# Fitting a helical minibinder to a WXG100 protein

The surface covered by the binder was a long, largely hydrophobic strip formed by the target's helices, with aromatic side chains along it and charged ones at its edges. The target was a Micromonospora protein annotated as a WXG100 family type VII secretion target, and the binder was a 73-residue miniprotein with two helices. All structures and binding outcomes here were computed, and none was measured.

Target sequence: MATPYHADHATLRVAADRVRATHDDLGSELRRVGGAVDELAETWSGAGASKYQDLVRRWRHDVERLLEELHVMAEMLDRSAAGQQDSDEGELTALRRVVDALNPPPEAES

Starting binder sequence: MEELIELLEKWYERFESPHDDFIREIKKEYMKTPKDDPEKAEGLEELLEILEEFAKKSTKRIKKLIKKLEKII

Structure prediction before any mutation:
């Protein structure tokens, strides 16, 4: 019932595989969308094209960063399953790293 | 493992927002292209269809991922 480290190694490995599969699926779809976005940008010129390029850059940056966070999450889960389960501190550190990768500090710092 | 599911739900909310913002801005650009460039207007409509389909597929995949993780845990 209770595990010594919150989750079994096998459970963490399966979770990593599921997250990785989703990352791959979304990445493939995102690359297809990005290709269409790039093709349309090539057919446009003038001031509208500049606005469009700015929108594309912002969108691509945000979604690629979020996909990288998902990839890091899968990597951290896999590492937890493979070797970081020797201590509670190691497991908490791995989860903390996933949290930090998915929720970077807010830009509200002054 | 509940923490993992919460992280994925928060991740999805962050993932969906930029995509919705992009669609909204593309719709604005479409509205600004009344007669100047019919090829641009057609391209923007095709892009909107692609983006909306991607958003639907992404939602389905993320919900499926969360459901699978709940079963494993």
């Amino acid at each position: 019932m209770a595990t010594p480290y919150h989750a079994d190694h096998a459970t963490l490995r399966v979770a990593a595989d599921r997250v990785r599969a989703t990352h791959d699926d979304l990445g493939s779809e995102l690359r297809r969308v990005g290709g269409a976005v790039d093709e349309l940008a090539e057919t446009w010129s003038g001031a509208g094209a500049s606005k469009y390029q700015d929108l594309v850059r912002r969108w691509r940056h945000d979604v690629e960063r979020l996909l990288e966070e998902l990839h890091v999450m899968a990597e951290m889960l896999d590492r937890s399953a493979a070797g970081q389960q020797d201590s509670d501190e190691g497991e908490l550190t791995a989860l903390r790293r996933v949290v930090d990768a998915l929720n970077p500090p807010p830009e509200a710092e002054s | 493992m509940e923490e993992l599911i919460e992280l994925l739900e928060k991740w999805y909310e962050r993932f969906e927002s930029p995509h919705d913002d992009f669609i909204r801005e593309i719709k604005k650009e479409y509205m600004k292209t009344p007669k100047d460039d019919p090829e641009k207007a057609e391209g923007l409509e095709e892009l909107l269809e692609i983006l909306e389909e991607f958003a639907k597929k992404s939602t389905k995949r993320i919900k499926k991922l969360i459901k699978k993780l709940e079963k494993i845990i």

Each step made several replacements in the reference, meaning the best design up to that point. Replacements always belong to the binder, and target residues are identified as such.

## The central tryptophan and the interface ends

Step 1 combined H19V in helix 1 with I62H in helix 2. In silico, the pair made no appreciable difference to affinity. Binder H19 had hydrogen-bonded to target W59, which valine only grazed, and histidine at binder position 62 lost isoleucine's packing against target L26. Neither contact appeared essential, and the starting design remained the reference.

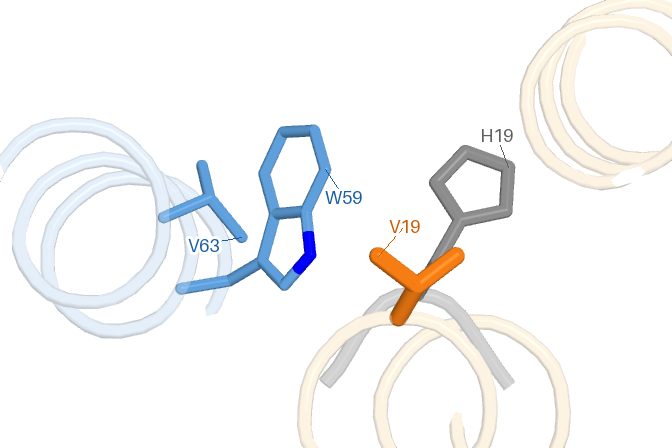
H19V is shown near target W59 and V63, with the old side chain in gray, the new one in orange and target residues in blue. These views use one predicted model apiece and draw its polar contacts as dashes; the description keeps to bonds found in a majority of the models.

Step 2 introduced L7E, F15L and K40E. Variant and reference were predicted to bind about equally. Binder E7 largely withdrew from target V99 and L102, while L15 still rested on target L66. Binder E40 stayed against target W44 and added a hydrogen bond to it. Gains and losses may have cancelled, and nothing was carried forward.

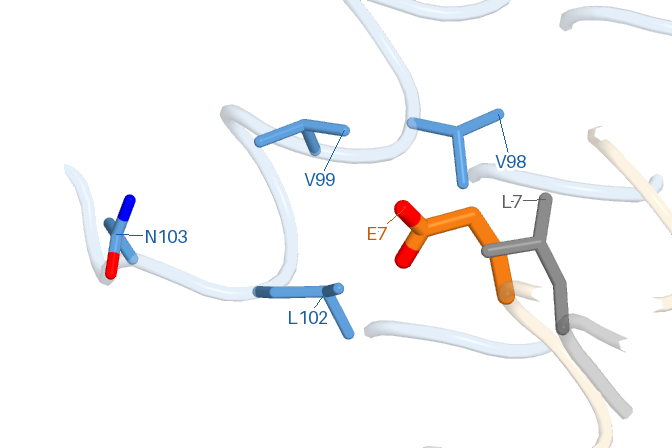
L7E is shown with target V98, V99, L102 and N103.

Step 3 made K40I and I50Q, both in helix 2. Per the model, they probably enhanced recognition of the target. Isoleucine lay against target W44 as lysine had, offering the ring a branched, uncharged surface. Binder Q50 largely gave up the contact with target V33, but binder L51 picked it up, while binder L44 and L47 reached target L40 and A36, respectively. The helix may have settled more snugly, though neither replacement could be credited alone. Both entered the reference.

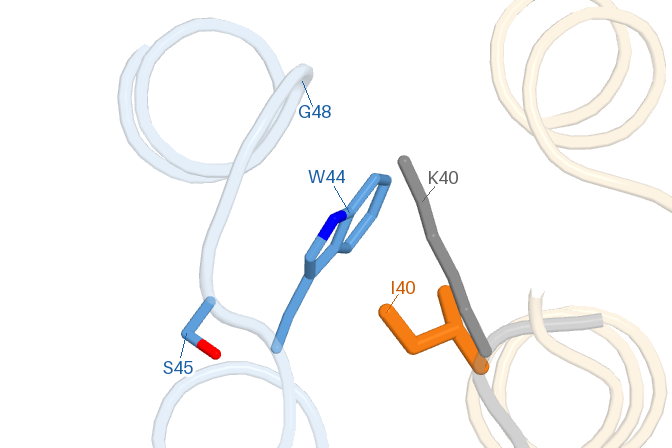
K40I is shown with target W44, S45 and G48.

## The middle of the strip

Step 4 paired F22W with R61F. These replacements within the binding region were predicted to disfavor binding. Binder F22 had nestled among target L55, V56 and W59. The larger tryptophan lost target V56, instead touching target R58 and hydrogen-bonding to target D62, which suggested a shift toward the polar edge. Binder F61 packed against target D25 and L26 but could not keep arginine's salt bridge to D25. Either change could have been costly, and both were dropped.

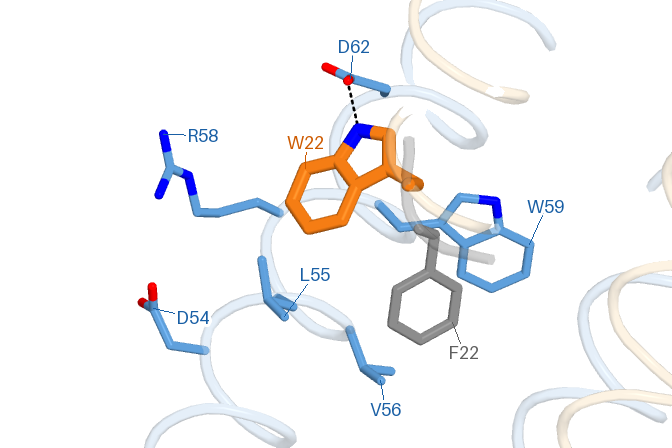
F22W is shown with target L55, V56, R58, W59 and D62.

Step 5 changed neighbors in helix 1, P18A and H19N. Our model estimated that they boosted binding. Alanine made less contact than proline, which had leaned on target D62 and L66, and asparagine preserved the hydrogen bond to target W59. Binder W11 and F15 gained packing against target L26 and V63, respectively. Proline interrupts helical hydrogen bonding, so its removal may have helped the helix seat, although that was not tested alone. This variant became the reference.

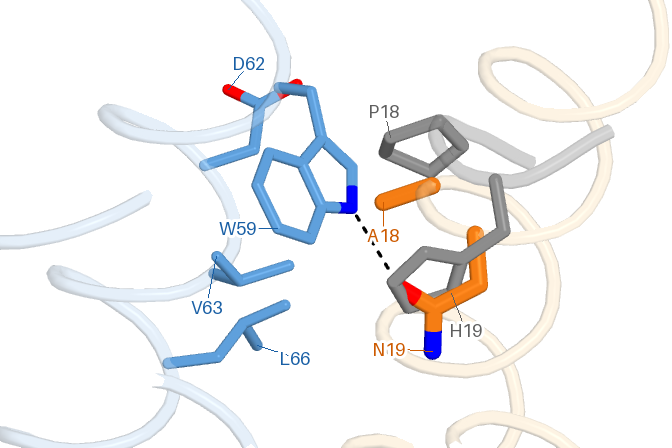
P18A and H19N are shown with target W59, D62, V63 and L66.

Step 6 tried F22I with R61S. In silico, affinity stayed about level. Isoleucine retained phenylalanine's contacts with target L55, V56 and W59, so an aromatic ring seemed unnecessary there. Serine gave up arginine's hydrogen bond to target T22 and salt bridge to target D25 without evident net cost. The reference was unchanged.

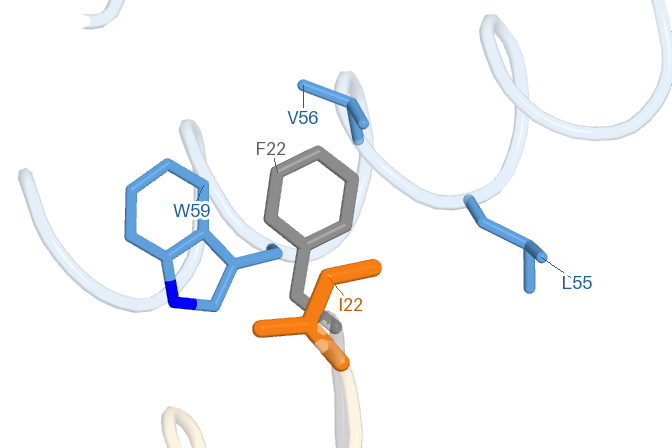
F22I is shown with target L55, V56 and W59.

## The binder's termini and the polar edge

Step 7 placed L4M and I72T near the binder's termini. The variant was expected to bind much like the reference. Methionine extended leucine's contact with target L77 to target M73 and L95, while threonine kept target T11 but lost target V14. The wider reach at one terminus brought no net advantage, and the pair was set aside.

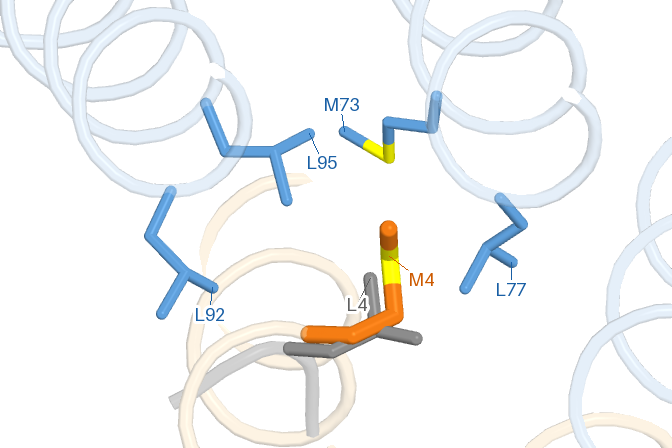
L4M is shown with target M73, L77, L92 and L95.

Step 8 made Q50E and R61A in helix 2. Per the model, recognition probably remained intact. Glutamate, like glutamine, only skimmed target R32, V33 and A36. Alanine removed the polar links to target T22 and D25, again suggesting that they contributed little, perhaps because water competes well for such partners. Neither replacement was kept.

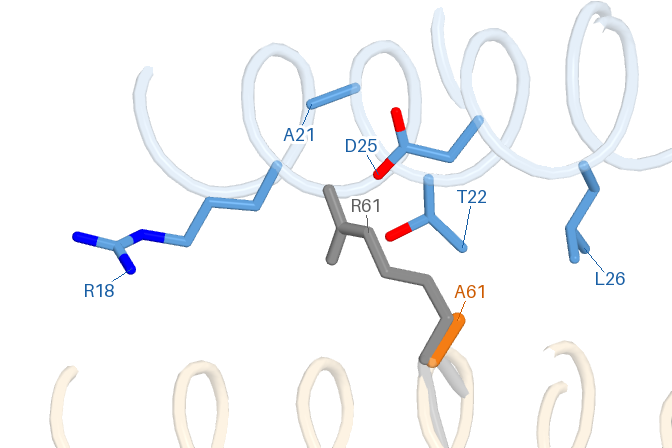
R61A is shown with target T22, D25 and L26.

## Both helices around target W59

Step 9 combined F22Y with S58P. The replacements were predicted to disfavor binding strongly. Tyrosine held on to target L55 and W59 but lost target V56. Proline packed against target L26, which serine had scarcely reached, but it also sat within helix 2, where it could distort the backbone. Further along that helix, binder I40 and L47 lost target T43 and A36, respectively. Distortion was a plausible cause, though tyrosine may have contributed, and the reference stood.

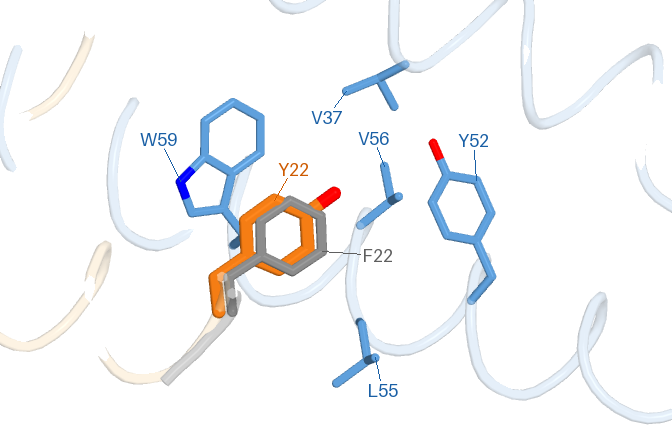
F22Y is shown with target V37, Y52, L55, V56 and W59.

Step 10 introduced A18F and F54Y. Our model estimated essentially no change in binding. Phenylalanine at binder position 18 reached target D62 and L66, where alanine had offered little. Binder Y54 kept the packing against target E29, L30 and V33 and added target W59. Both sites apparently accommodated the extra bulk without rewarding it, so the variant was not retained.

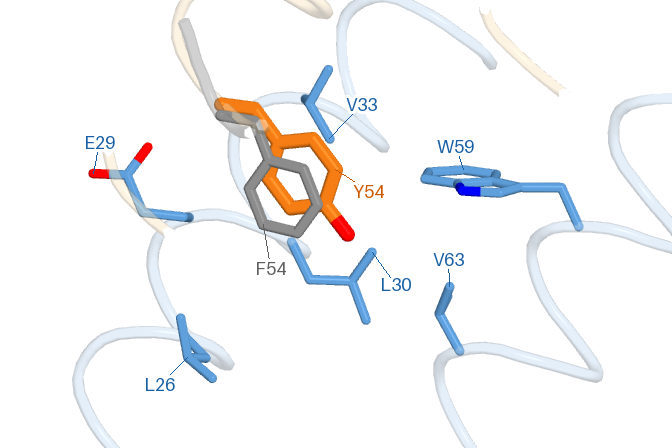
F54Y is shown with target E29, L30, V33 and W59.

## The patches around target W44 and L66

Step 11 brought together E29L, G43M and S58G. In silico, they raised affinity for the target. Binder E29 had touched target K51, whereas leucine also engaged the rings of target W44 and Y52. Methionine at binder position 43 lay against target E39, L40 and T43, a surface that glycine had left almost untouched. Binder G58, like serine, hardly met target L26. Fuller nonpolar coverage near the binder's turn was the likeliest explanation, though the replacements were not separated. All three passed into the reference.

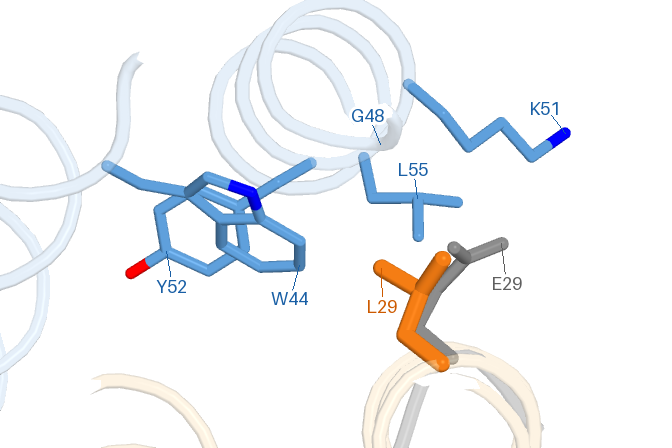
Binder E29L is shown with target W44, G48, K51, Y52 and L55.

Step 12 paired W11I with I72L. Predicted binding was about the same as for the reference. Binder W11 had spanned target L26, L66 and L70 and hydrogen-bonded to the backbone of target L66, while isoleucine kept only the packing against L66. Binder L72 added target V14 and A15 to the existing contact with target T11, possibly compensating. The pair was not adopted.

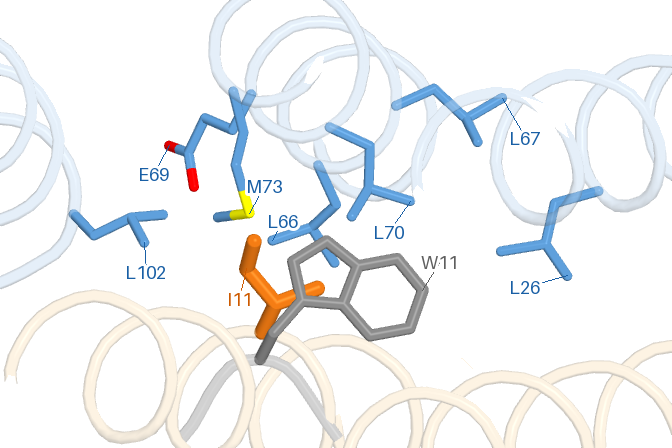
W11I is shown with target L26, L66, L70 and M73.

## Charged residues along helix 2

Step 13 made E39K and K68Q. Per the model, they probably left recognition as it was. Lysine at binder position 39 settled against target T43, which glutamate had only brushed. Binder Q68 stayed on target R18 while removing a positive charge beside it. Relieving that apparent repulsion gave no net benefit, and the reference was kept.

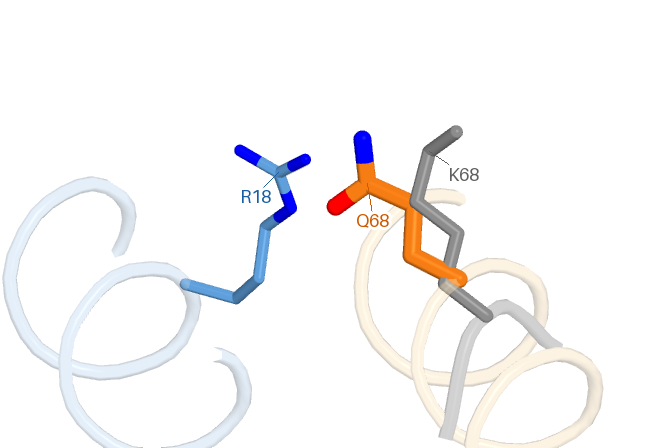
K68Q is shown beside target R18.

Step 14 combined E39Y with F54E. These replacements were computed to disfavor binding. Binder Y39 found no lasting partner, but the glutamate there had contributed little contact. In this reference, binder F54 touched target E29, L30, V33, W59 and V63. Glutamate lost target L30, W59 and V63 and brought a negative charge close to target E29. Its new salt bridge to target R32 apparently could not repay the lost hydrophobic packing, and the variant was discarded.

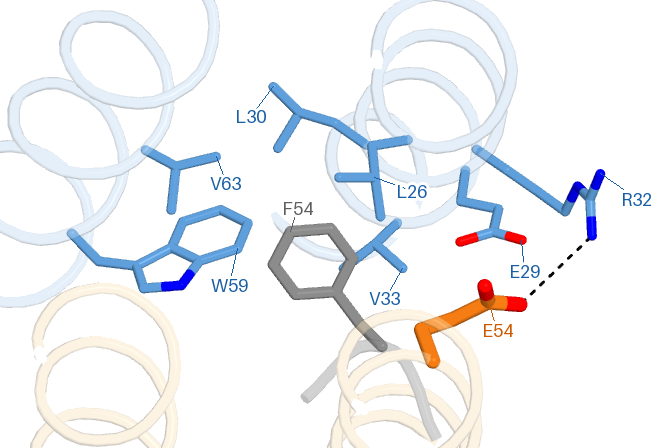
F54E is shown with target E29, L30, R32, V33, W59 and V63.

Step 15 changed K68Y and L69M near the end of helix 2. Our model estimated that binding held steady. Tyrosine took over lysine's contact with target R18, and methionine took over leucine's with target A15. As in step 13, removing the charge beside that arginine brought no evident gain. Neither replacement went forward.

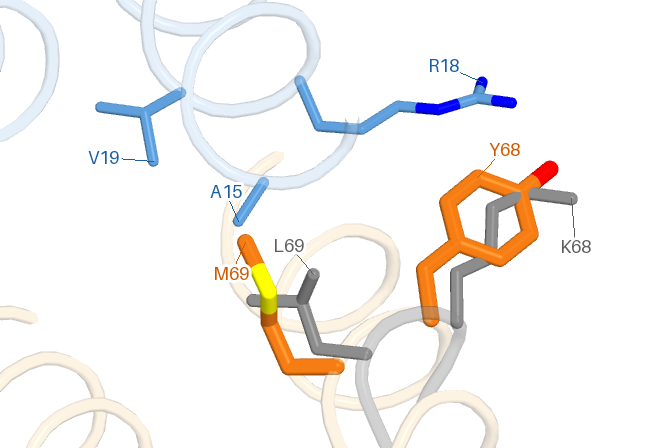
K68Y and L69M are shown with target A15, R18 and V19.

Step 16 introduced E45K in helix 2 and I73A at the binder's C-terminus. In silico, affinity was essentially unaltered. Neither position made a persistent target contact before or after, which fitted the result, although binder M1 gained a contact with target A15. The reference stayed in place.

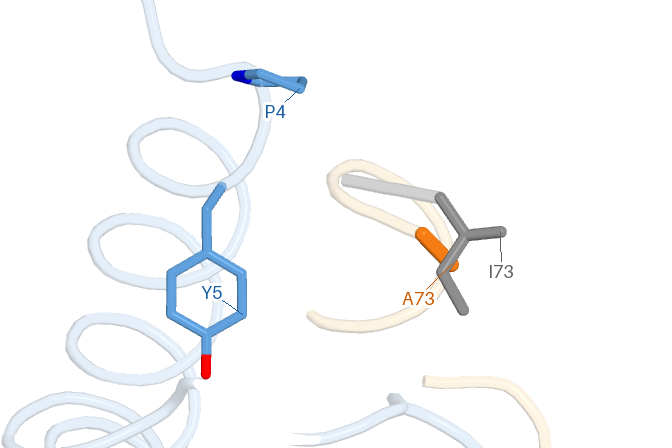
I73A is shown with target P4 and Y5.

## The hydrophobic faces of the helices

Step 17 combined F15V, L47F and K68R. The variant was predicted to bind far more weakly than the reference. Binder V15 still touched target L66, and binder R68 kept a positive charge beside target R18. Binder F47 retained target A36, V37 and Y52 and added target L40. These local contacts did not explain so large a drop. Elsewhere, binder L4, W11 and L51 lost target M73, L26 and V33, respectively, hinting that altered side-chain sizes had disturbed the overall fit. Nothing was retained.

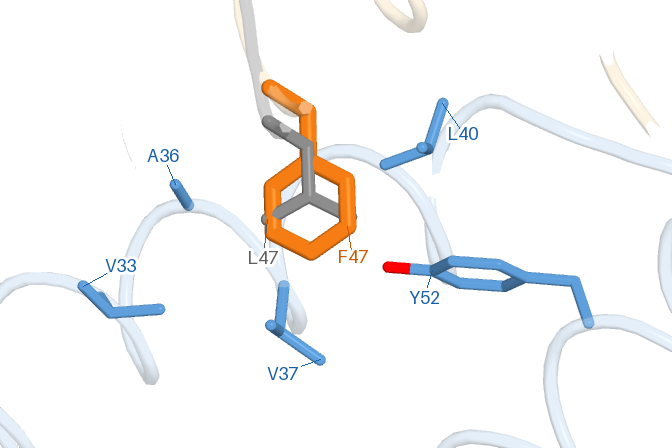
L47F is shown with target V33, A36, V37, L40 and Y52.

Step 18 made L8Y, A18M and E39D. Per the model, they probably impaired recognition severely. Binder L8 had rested on target M73. Tyrosine also reached target V19 and L70, while binder L4 lost its own contact with target M73. Binder M18 gained packing against target D62, V63 and L66, and binder D39 had no stable partner. Since position 18 had accepted phenylalanine, a bulky, hydroxyl-bearing ring crowding the nonpolar site at position 8 was the leading suspect, though unproven. The reference stood.

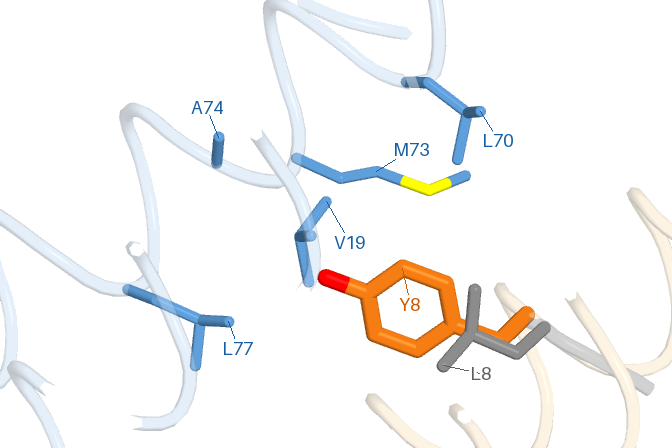
L8Y is shown with target V19, L70, M73, A74 and L77.

Step 19 paired F22Y with F54W. Together, these central replacements were predicted to disfavor binding. Tyrosine kept target L55, V56 and W59, while tryptophan kept all of phenylalanine's partners and added target L26. The contacts therefore offered no clear explanation, although burying a hydroxyl or accommodating a larger ring may have carried a cost. The pair was dropped.

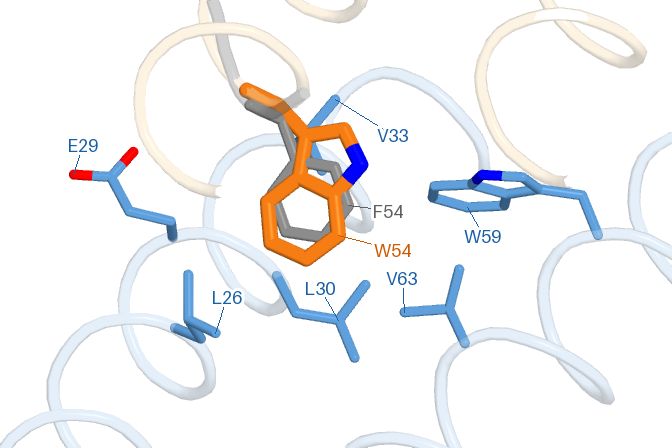
F54W is shown with target L26, E29, L30, V33, W59 and V63.

## The whole interface

The best design was the reference established in step 11, carrying P18A, H19N, E29L, K40I, G43M, I50Q and S58G. It was predicted to bind far better than the starting design, and its interface was modelled with confidence.

Final binder sequence: MEELIELLEKWYERFESANDDFIREIKKLYMKTPKDDPEIAEMLEELLEQLEEFAKKGTKRIKKLIKKLEKII

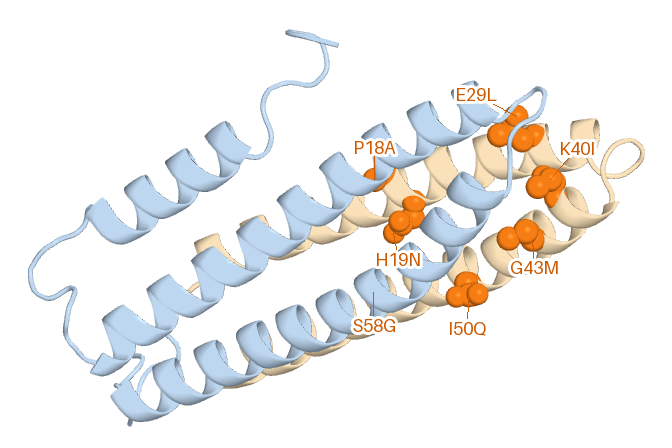
The final complex is shown with the target in pale blue, the binder in pale orange and side chains that differ from the start as orange spheres.

The predictions favored continuous hydrophobic coverage by two helices with no proline at position 18 or 58. Near the binder's turn, they favored nonpolar side chains such as L29, I40 and M43 over the patch formed by target L40, T43, W44 and Y52. In the middle, binder position 22 suited phenylalanine or isoleucine against target L55, V56 and W59, and position 54 suited phenylalanine or tyrosine against target L30, V33 and W59. Leucine remained the best-supported choice at binder position 8, facing target M73, and at position 47, facing target A36, V37 and Y52. Binder W11 and F15 covered target L66, with isoleucine and leucine, respectively, tolerated in the combinations tried.

Polar contacts from binder position 61 and the charge at position 68 seemed to matter little. The replacements to avoid, with the caution that each was tested alongside others, were tyrosine at 8, valine at 15, tyrosine or tryptophan at 22, phenylalanine at 47, glutamate or tryptophan at 54, and proline at 58. Overall, the predictions favored covering unused nonpolar surface over enlarging side chains that already fitted.